# A nanobody against a bacterial VOC domain

A tryptophan, set on a strand among tyrosines and phenylalanines, is the landmark of this site on a bacterial VOC domain-containing protein. The binder is a nanobody, and both chains are numbered sequentially. Every structure and outcome here comes from computation, with nothing measured in a laboratory.

Target: MREDGKIDYIEWPGGDLPATKAFYSAAFGWTFADYGPDYVAFEGQGTDGGFAKPQEGSSDRPLVILYAHDLEAMLDKVTAAGGVITAPIFSFPGGRRFHFTDPSGNELGVWSATGVE

Starting nanobody: QVQLVESGGGSVQAGGSLRLSCAASGSTLSDYVFGWFRQAPGKEREGVAALNGGSGSTYYADSVKGRFTVSLDNAKNTVYLQMNSLKPEDTALYYCAATEPSPHGGFISGKWDYWGQGTQVTVSA

A model of the two together, with the target as the first chain:
């Protein structure tokens, strides 16, 4: 079961997804699930994660994604603690998430499987 | 094990409406994302609509926006696709699918864990 504030997923920018899959499979034995031509995912490699082809405005750095059951409450906590929201809560078929930068300038995400849209 | 059974397909004239049902068993709707897919003869399967059973978030392909509506009924453990203003190009075998929520922004065309058998929709000119 996912726990609030824990690291849950890592999303990498992926330029050449076939080559990326081949590399991690050959070097580390990873396996992947495809989510269309622009996204591949992996599970159980110490954490779950995926590689996404860059879109306009997307980060060129890995994105560490934390979990929260109550995404709105966590956004308030992040803001109160001095985080800067870089993407307000948005929805996607798998859930909802927001992005922020920490005081060191790292961009992270927080996602939830639940909530109201 | 999640099992999905579609119903409500049939033949209709252009401009008509149909409502597809997807009865789910072995799961609570709030634990899954549900998708409707369709496949016309000689074409690849395409995503039509999706609904996150927990969050209520919805997605629609551009070709169906404003005409199709996805919804659910928790008491009946059933997901619906209301199809209005049907066109001949909507003719296809329609599938219900389910997958677990996930943090990636990956699109409706990704891996889906459970699939129904499909229900035929035929729209005549």
């Amino acid at each position: 079961m996912r726990e609030d504030g824990k690291i849950d997923y890592i999303e990498w920018p992926g330029g050449d997804l076939p080559a990326t899959k081949a590399f991690y499979s050959a070097a580390f034995g990873w396996t992947f699930a495809d989510y269309g031509p622009d996204y591949v995912a992996f599970e159980g490699q110490g954490t779950d994660g995926g590689f996404a082809k860059p879109q306009e405005g997307s980060s060129d750095r890995p994105l560490v994604i934390l979990y929260a059951h109550d995404l709105e409450a966590m956004l308030d906590k992040v803001t109160a603690a001095g985080g800067v929201i870089t993407a307000p809560i948005f929805s996607f078929p798998g859930g909802r998430r927001f992005h922020f930068t920490d005081p060191s300038g790292n961009e992270l995400g927080v996602w939830s499987a639940t909530g109201v849209e | 094990q999640v099992q999905l059974v579609e119903s409500g397909g049939g033949s209709v004239q252009a401009g008509g409406s149909l409502r597809l049902s997807c009865a789910a068993s072995g799961s609570t709707l709030s634990d899954y994302v549900f998708g409707w897919f369709r496949q016309a003869p000689g074409k690849e399967r395409e995503g039509v609509a999706a609904l996150n059973g927990g969050s209520g978030s919805t997605y629609y392909a551009d070709s169906v926006k404003g005409r199709f509506t996805v919804s659910l009924d928790n008491a009946k453990n059933t997901v619906y696709l209301q199809m209005n203003s049907l066109k001949p190009e909507d003719t296809a075998l329609y599938y219900c699918a389910a997958t677990e929520p996930s943090p990636h922004g990956g699109f409706i065309s990704g891996k889906w864990d459970y699939w129904g058998q499909g229900t035929q929709v035929t729209v005549s000119a």

Initially, the binder's CDR3 lies against target Y9, Y35, Y39 and W111, while CDR1 and CDR2 meet the target around P93. Each candidate mutates the working design, the best so far, and is compared with it.

## The middle of CDR3

What does P101I+S102G do in CDR3?

Result: The candidate underperforms in silico and is dropped. Binder P101 rests against target W111 and A113, and S102 shares a backbone hydrogen bond with target G94. The mutant has no reliable pose. Removing a proline and adding a glycine may loosen the loop, though neither mutation can be blamed individually.

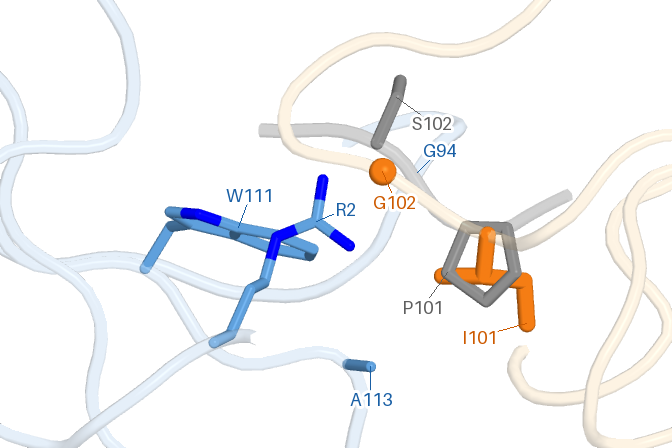
P101I+S102G near target G94, W111 and A113, with old side chains gray, new ones orange and target residues blue. Throughout, dashed lines are the polar contacts of just the one model drawn; the text counts only contacts that most of the models share.

How does the neighboring P103D fare?

Result: It underperforms in silico, so proline stays. Binder P103 sits against target Y9 and W111, and its backbone hydrogen-bonds to target R97. With aspartate, no dependable pose emerges. A charged group probably makes a poor substitute for a rigid, nonpolar ring between aromatics.

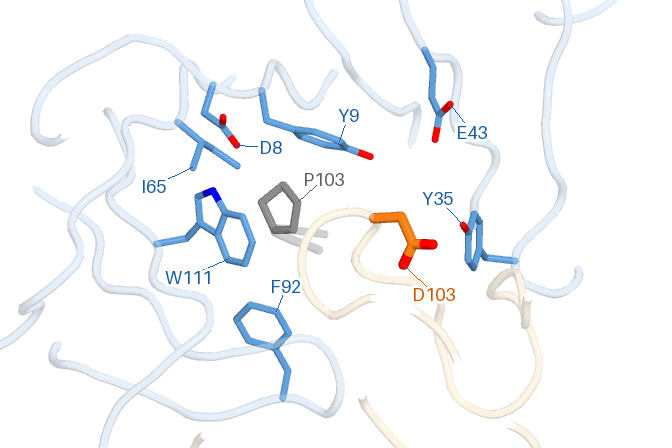
P103D laid onto the earlier design's pose, with target Y9, I65 and W111.

What follows from H104F+I108F, both in CDR3?

Result: The pair performs about the same in silico and is not kept. Binder F104 touches target Y35 and Y39 just as histidine does, and position 108 finds no consistent partner with either residue. Binder S57 loses its hydrogen bond to target S91.

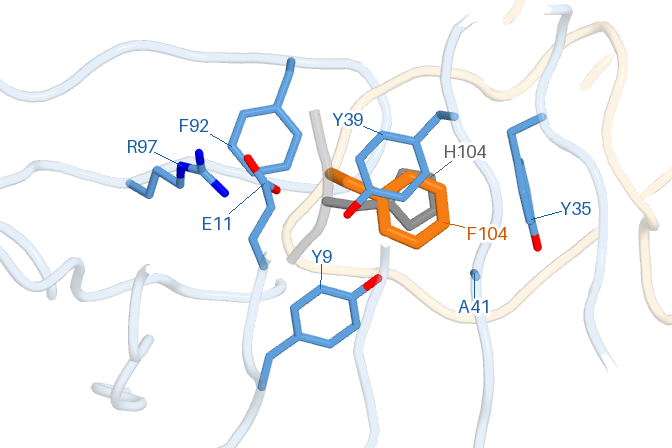
H104F beside target Y9, Y35 and Y39.

## CDR2

Does G54S change the prediction?

Result: The candidate is level with the working design in silico, and glycine stays. Binder G54 only grazes target G115, whereas serine hydrogen-bonds to its backbone. The new bond may merely replace one with water.

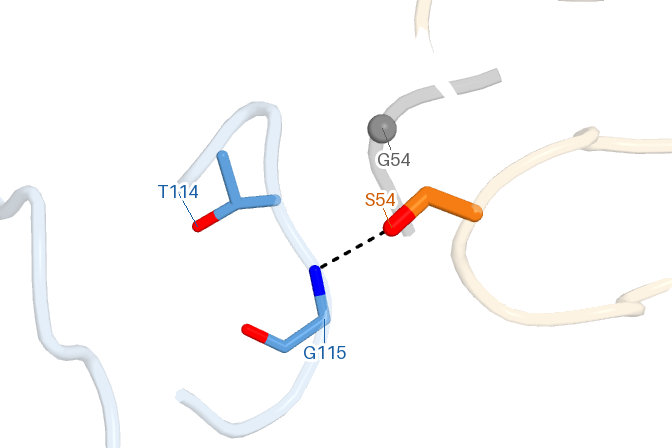
G54S beside target T114 and G115.

What about N52Q+S57W in the same loop?

Result: This combination underperforms in silico and is set aside. Binder N52 hydrogen-bonds to the backbone of target P93, and S57 to target S91, but the mutant cannot be placed with confidence. The larger side chains may crowd this region.

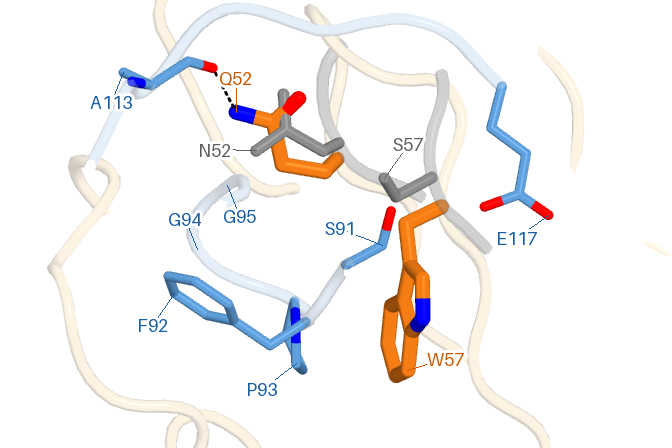
N52Q+S57W near target S91, P93 and G94.

## CDR3 and the tyrosine patch

How does H104V compare?

Result: Valine outperforms histidine in silico, and H104V enters the working design. Binder position 104 trades target Y35 for Y9 while keeping Y39. A compact, branched, nonpolar side chain seems to fit here better than a polar ring.

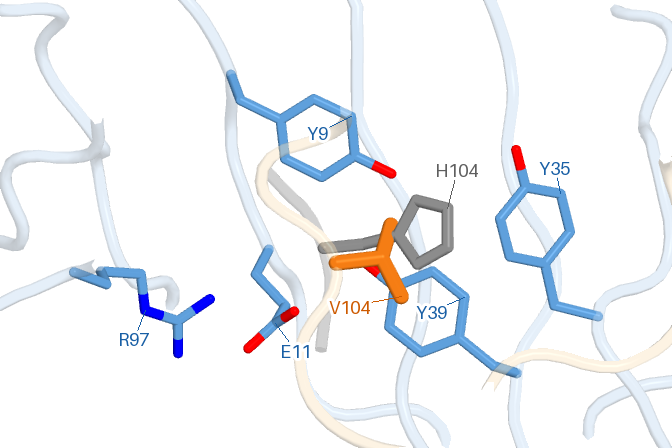
H104V among target Y9, Y35 and Y39.

What happens with V104I+G105A?

Result: The pair outperforms the working design in silico and is carried forward. Isoleucine adds target Y35 to valine's partners, Y9 and Y39. Alanine settles against target F92, which glycine only brushes. Binder F107 also reaches target Y35, while binder Y59 loses its hold on F92. Added nonpolar contact may explain the gain, but the credit cannot be divided.

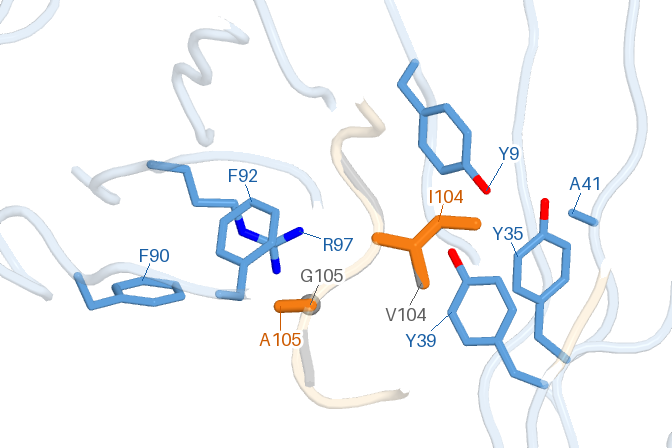
V104I+G105A with target Y9, Y35, Y39 and F92.

Where does P103Q+F107Y leave the design?

Result: It underperforms by a wide margin in silico and is discarded. Binder P103 lies against target Y9 and W111, and F107 against Y35; after mutation, the pose is uncertain. The earlier aspartate result makes the lost proline a suspect, although the tyrosine may contribute.

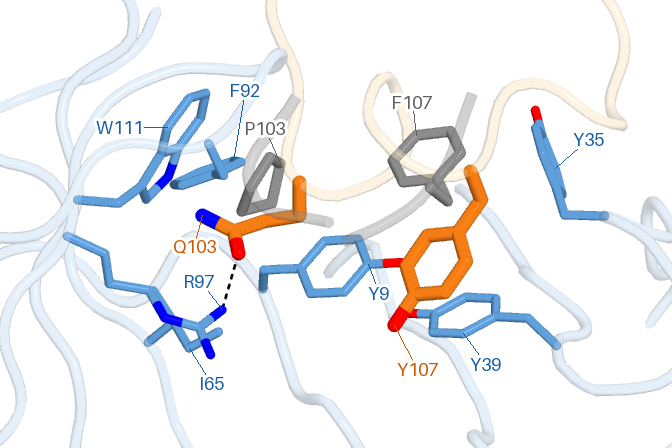
P103Q+F107Y with target Y9, Y35 and W111.

## CDR2 and the target's C-terminal stretch

What is the effect of S55Q?

Result: In silico it is roughly a tie, and serine stays. Binder S55 skims target G115 and V116. Glutamine lies along target G95, R96, T114 and G115 and hydrogen-bonds to the T114 backbone. Binder Y59 regains target F92, while F107 leaves Y35. More contact need not improve predicted binding.

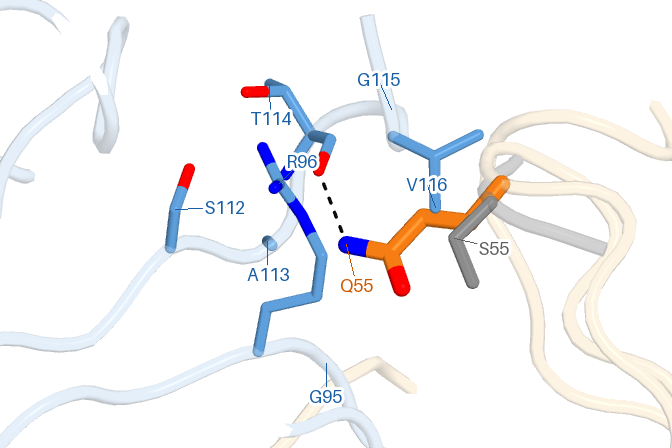
S55Q with target G95, R96, T114 and G115.

## CDR3 along the aromatic surface

How does S102N+K111L perform?

Result: It outperforms the working design in silico, and both mutations are adopted. Binder N102 preserves the backbone bond to target G94. L111 rests on target Y35, which lysine hardly reaches. Binder I108 joins it there as F107 leaves, and Y59 gains target S91 and F92, while binder V33 and N52 let go of target P93. Leucine against an aromatic ring is a plausible benefit, but it is not tested alone.

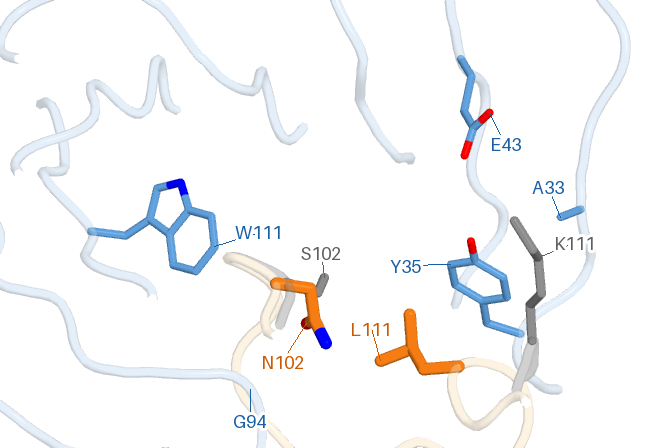
S102N+K111L with target Y35, G94 and W111.

What does I108Y do?

Result: Tyrosine outperforms isoleucine in silico and joins the working design. By this stage binder I108 touches target Y35 and Y39, and Y108 keeps the same partners. The broader ring may cover them better, though the contacts alone do not explain the gain.

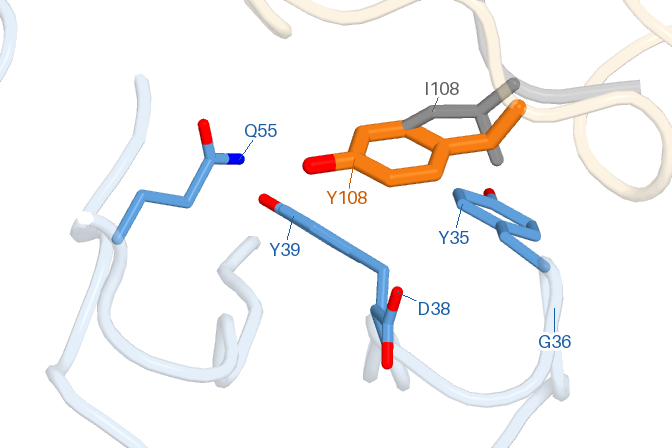
I108Y beside target Y35 and Y39.

How does the loop respond to I104M+L111D?

Result: The candidate underperforms heavily in silico and is dropped. Methionine keeps target Y35 and Y39 but misses Y9. Aspartate still touches Y35, now placing a charge where leucine offers a nonpolar surface. Binder G110 loses its backbone hydrogen bond with Y35, and binder V33 its contact with target G94. Either mutation could be responsible.

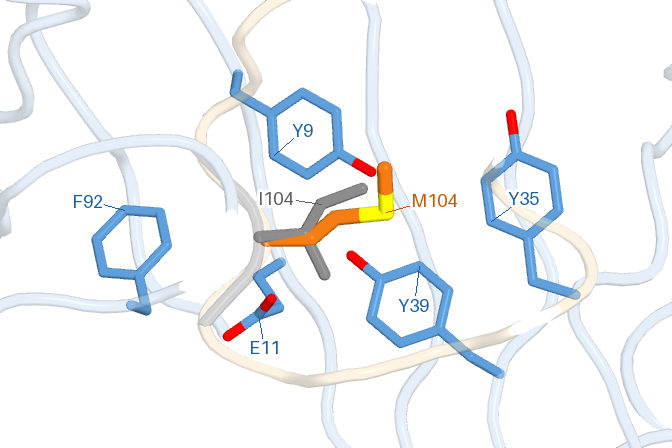
I104M among target Y9, Y35 and Y39.

## CDR1 and CDR2

What comes of V33G in CDR1?

Result: Glycine underperforms valine in silico, so binder V33 remains. Its side-chain contact with target G94 gives way to a backbone hydrogen bond with P93. Binder N52 shifts its bonding from the backbone of target A113 to those of F92 and G95, and binder S55 bonds to target S91. These bonds apparently do not make up for the lost packing or the rearrangement.

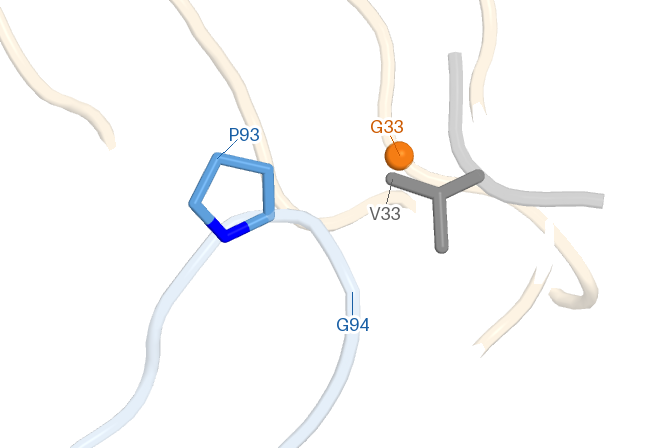
V33G beside target P93 and G94.

Does S57G matter in CDR2?

Result: Performance in silico is essentially unchanged, and serine is retained. Binder S57 now only brushes target G115 and V116, and glycine brushes V116, so there seems little to lose locally. Binder V33 also slips off target G94, without evident cost.

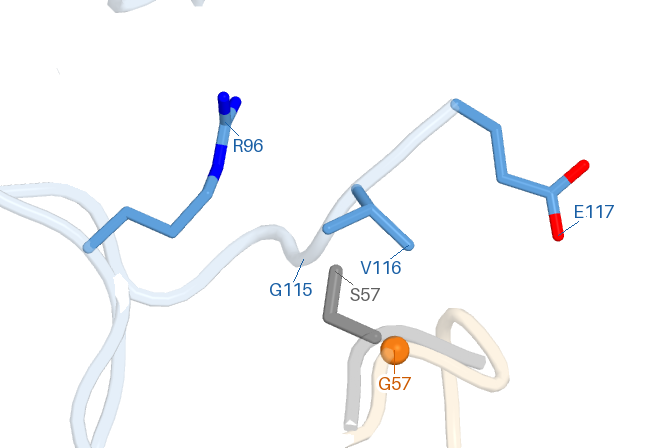
S57G near target G115 and V116.

## CDR3 beside target Y9

What does I104V do in the present loop?

Result: Valine outperforms isoleucine in silico and is kept. It holds target Y9 and Y39 but gives up Y35, and binder P103 loses target I65. The contacts do not explain the improvement; perhaps valine fits more easily now that binder Y108 and L111 cover Y35. Isoleucine arrived together with G105A, so that earlier gain never established it as the better residue.

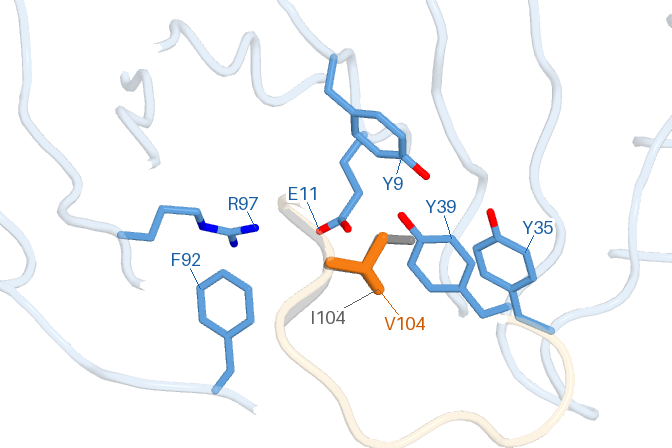
I104V among target Y9, Y35 and Y39.

How does P103I+L111N fare?

Result: The pair underperforms severely in silico and is not adopted. It removes the proline lying against target Y9 and W111 and the leucine against Y35, and no trustworthy pose remains. Isoleucine is nonpolar, so proline's shape may matter too, but the simultaneous loss of leucine leaves that open.

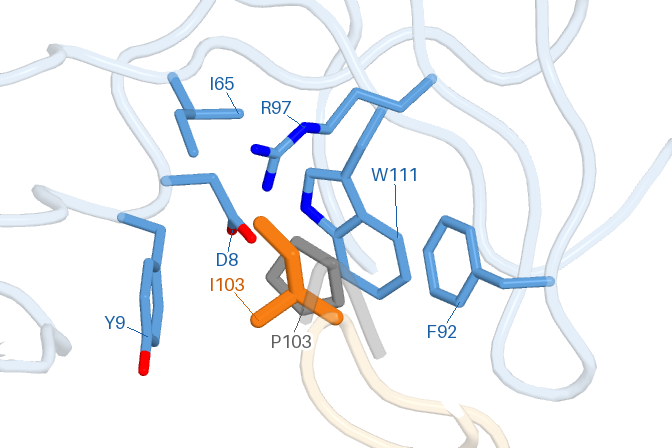
P103I with target Y9, R97 and W111.

## What this target wants

The best design carries S102N+H104V+G105A+I108Y+K111L. It far outperforms the starting nanobody in silico, with a confidently predicted interface.

Final nanobody: QVQLVESGGGSVQAGGSLRLSCAASGSTLSDYVFGWFRQAPGKEREGVAALNGGSGSTYYADSVKGRFTVSLDNAKNTVYLQMNSLKPEDTALYYCAATEPNPVAGFYSGLWDYWGQGTQVTVSA

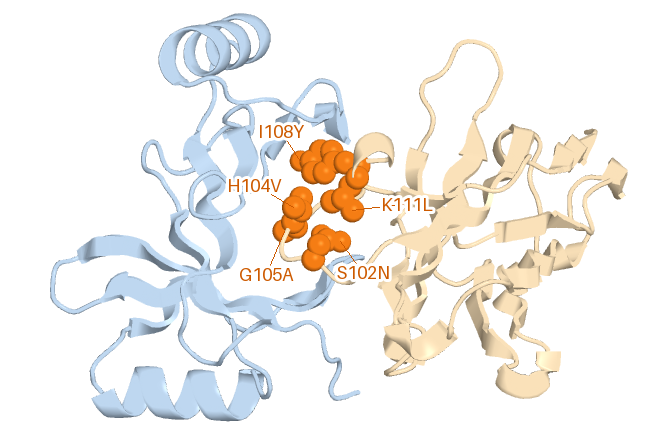
The final complex, with the target pale blue, the binder pale orange and side chains that differ from the start as orange spheres.

The predictions favor a CDR3 that presents nonpolar side chains to the target's aromatics. Binder P101 and P103 lie against target W111, and every candidate replacing either proline loses a reliable pose. Position 104 does best with a small branched residue that reaches target Y9 and Y39. Binder A105 meets target F90 and F92, while aromatic Y108 and aliphatic L111 cover target Y35. Backbone hydrogen bonds join binder N102, P103 and G110 to target G94, R97 and Y35, respectively.

Around this core, binder A50, Y59 and F107 surround target P93, and binder N52 bonds to the backbone of target A113. Valine is favored over glycine at binder position 33.

The predictions argue against a charge at binder position 103 and, less directly because the mutations come in pairs, against aspartate or asparagine at 111 and enlarging 52 and 57 together. Extra hydrogen bonds from binder positions 54 and 55 bring no predicted advantage.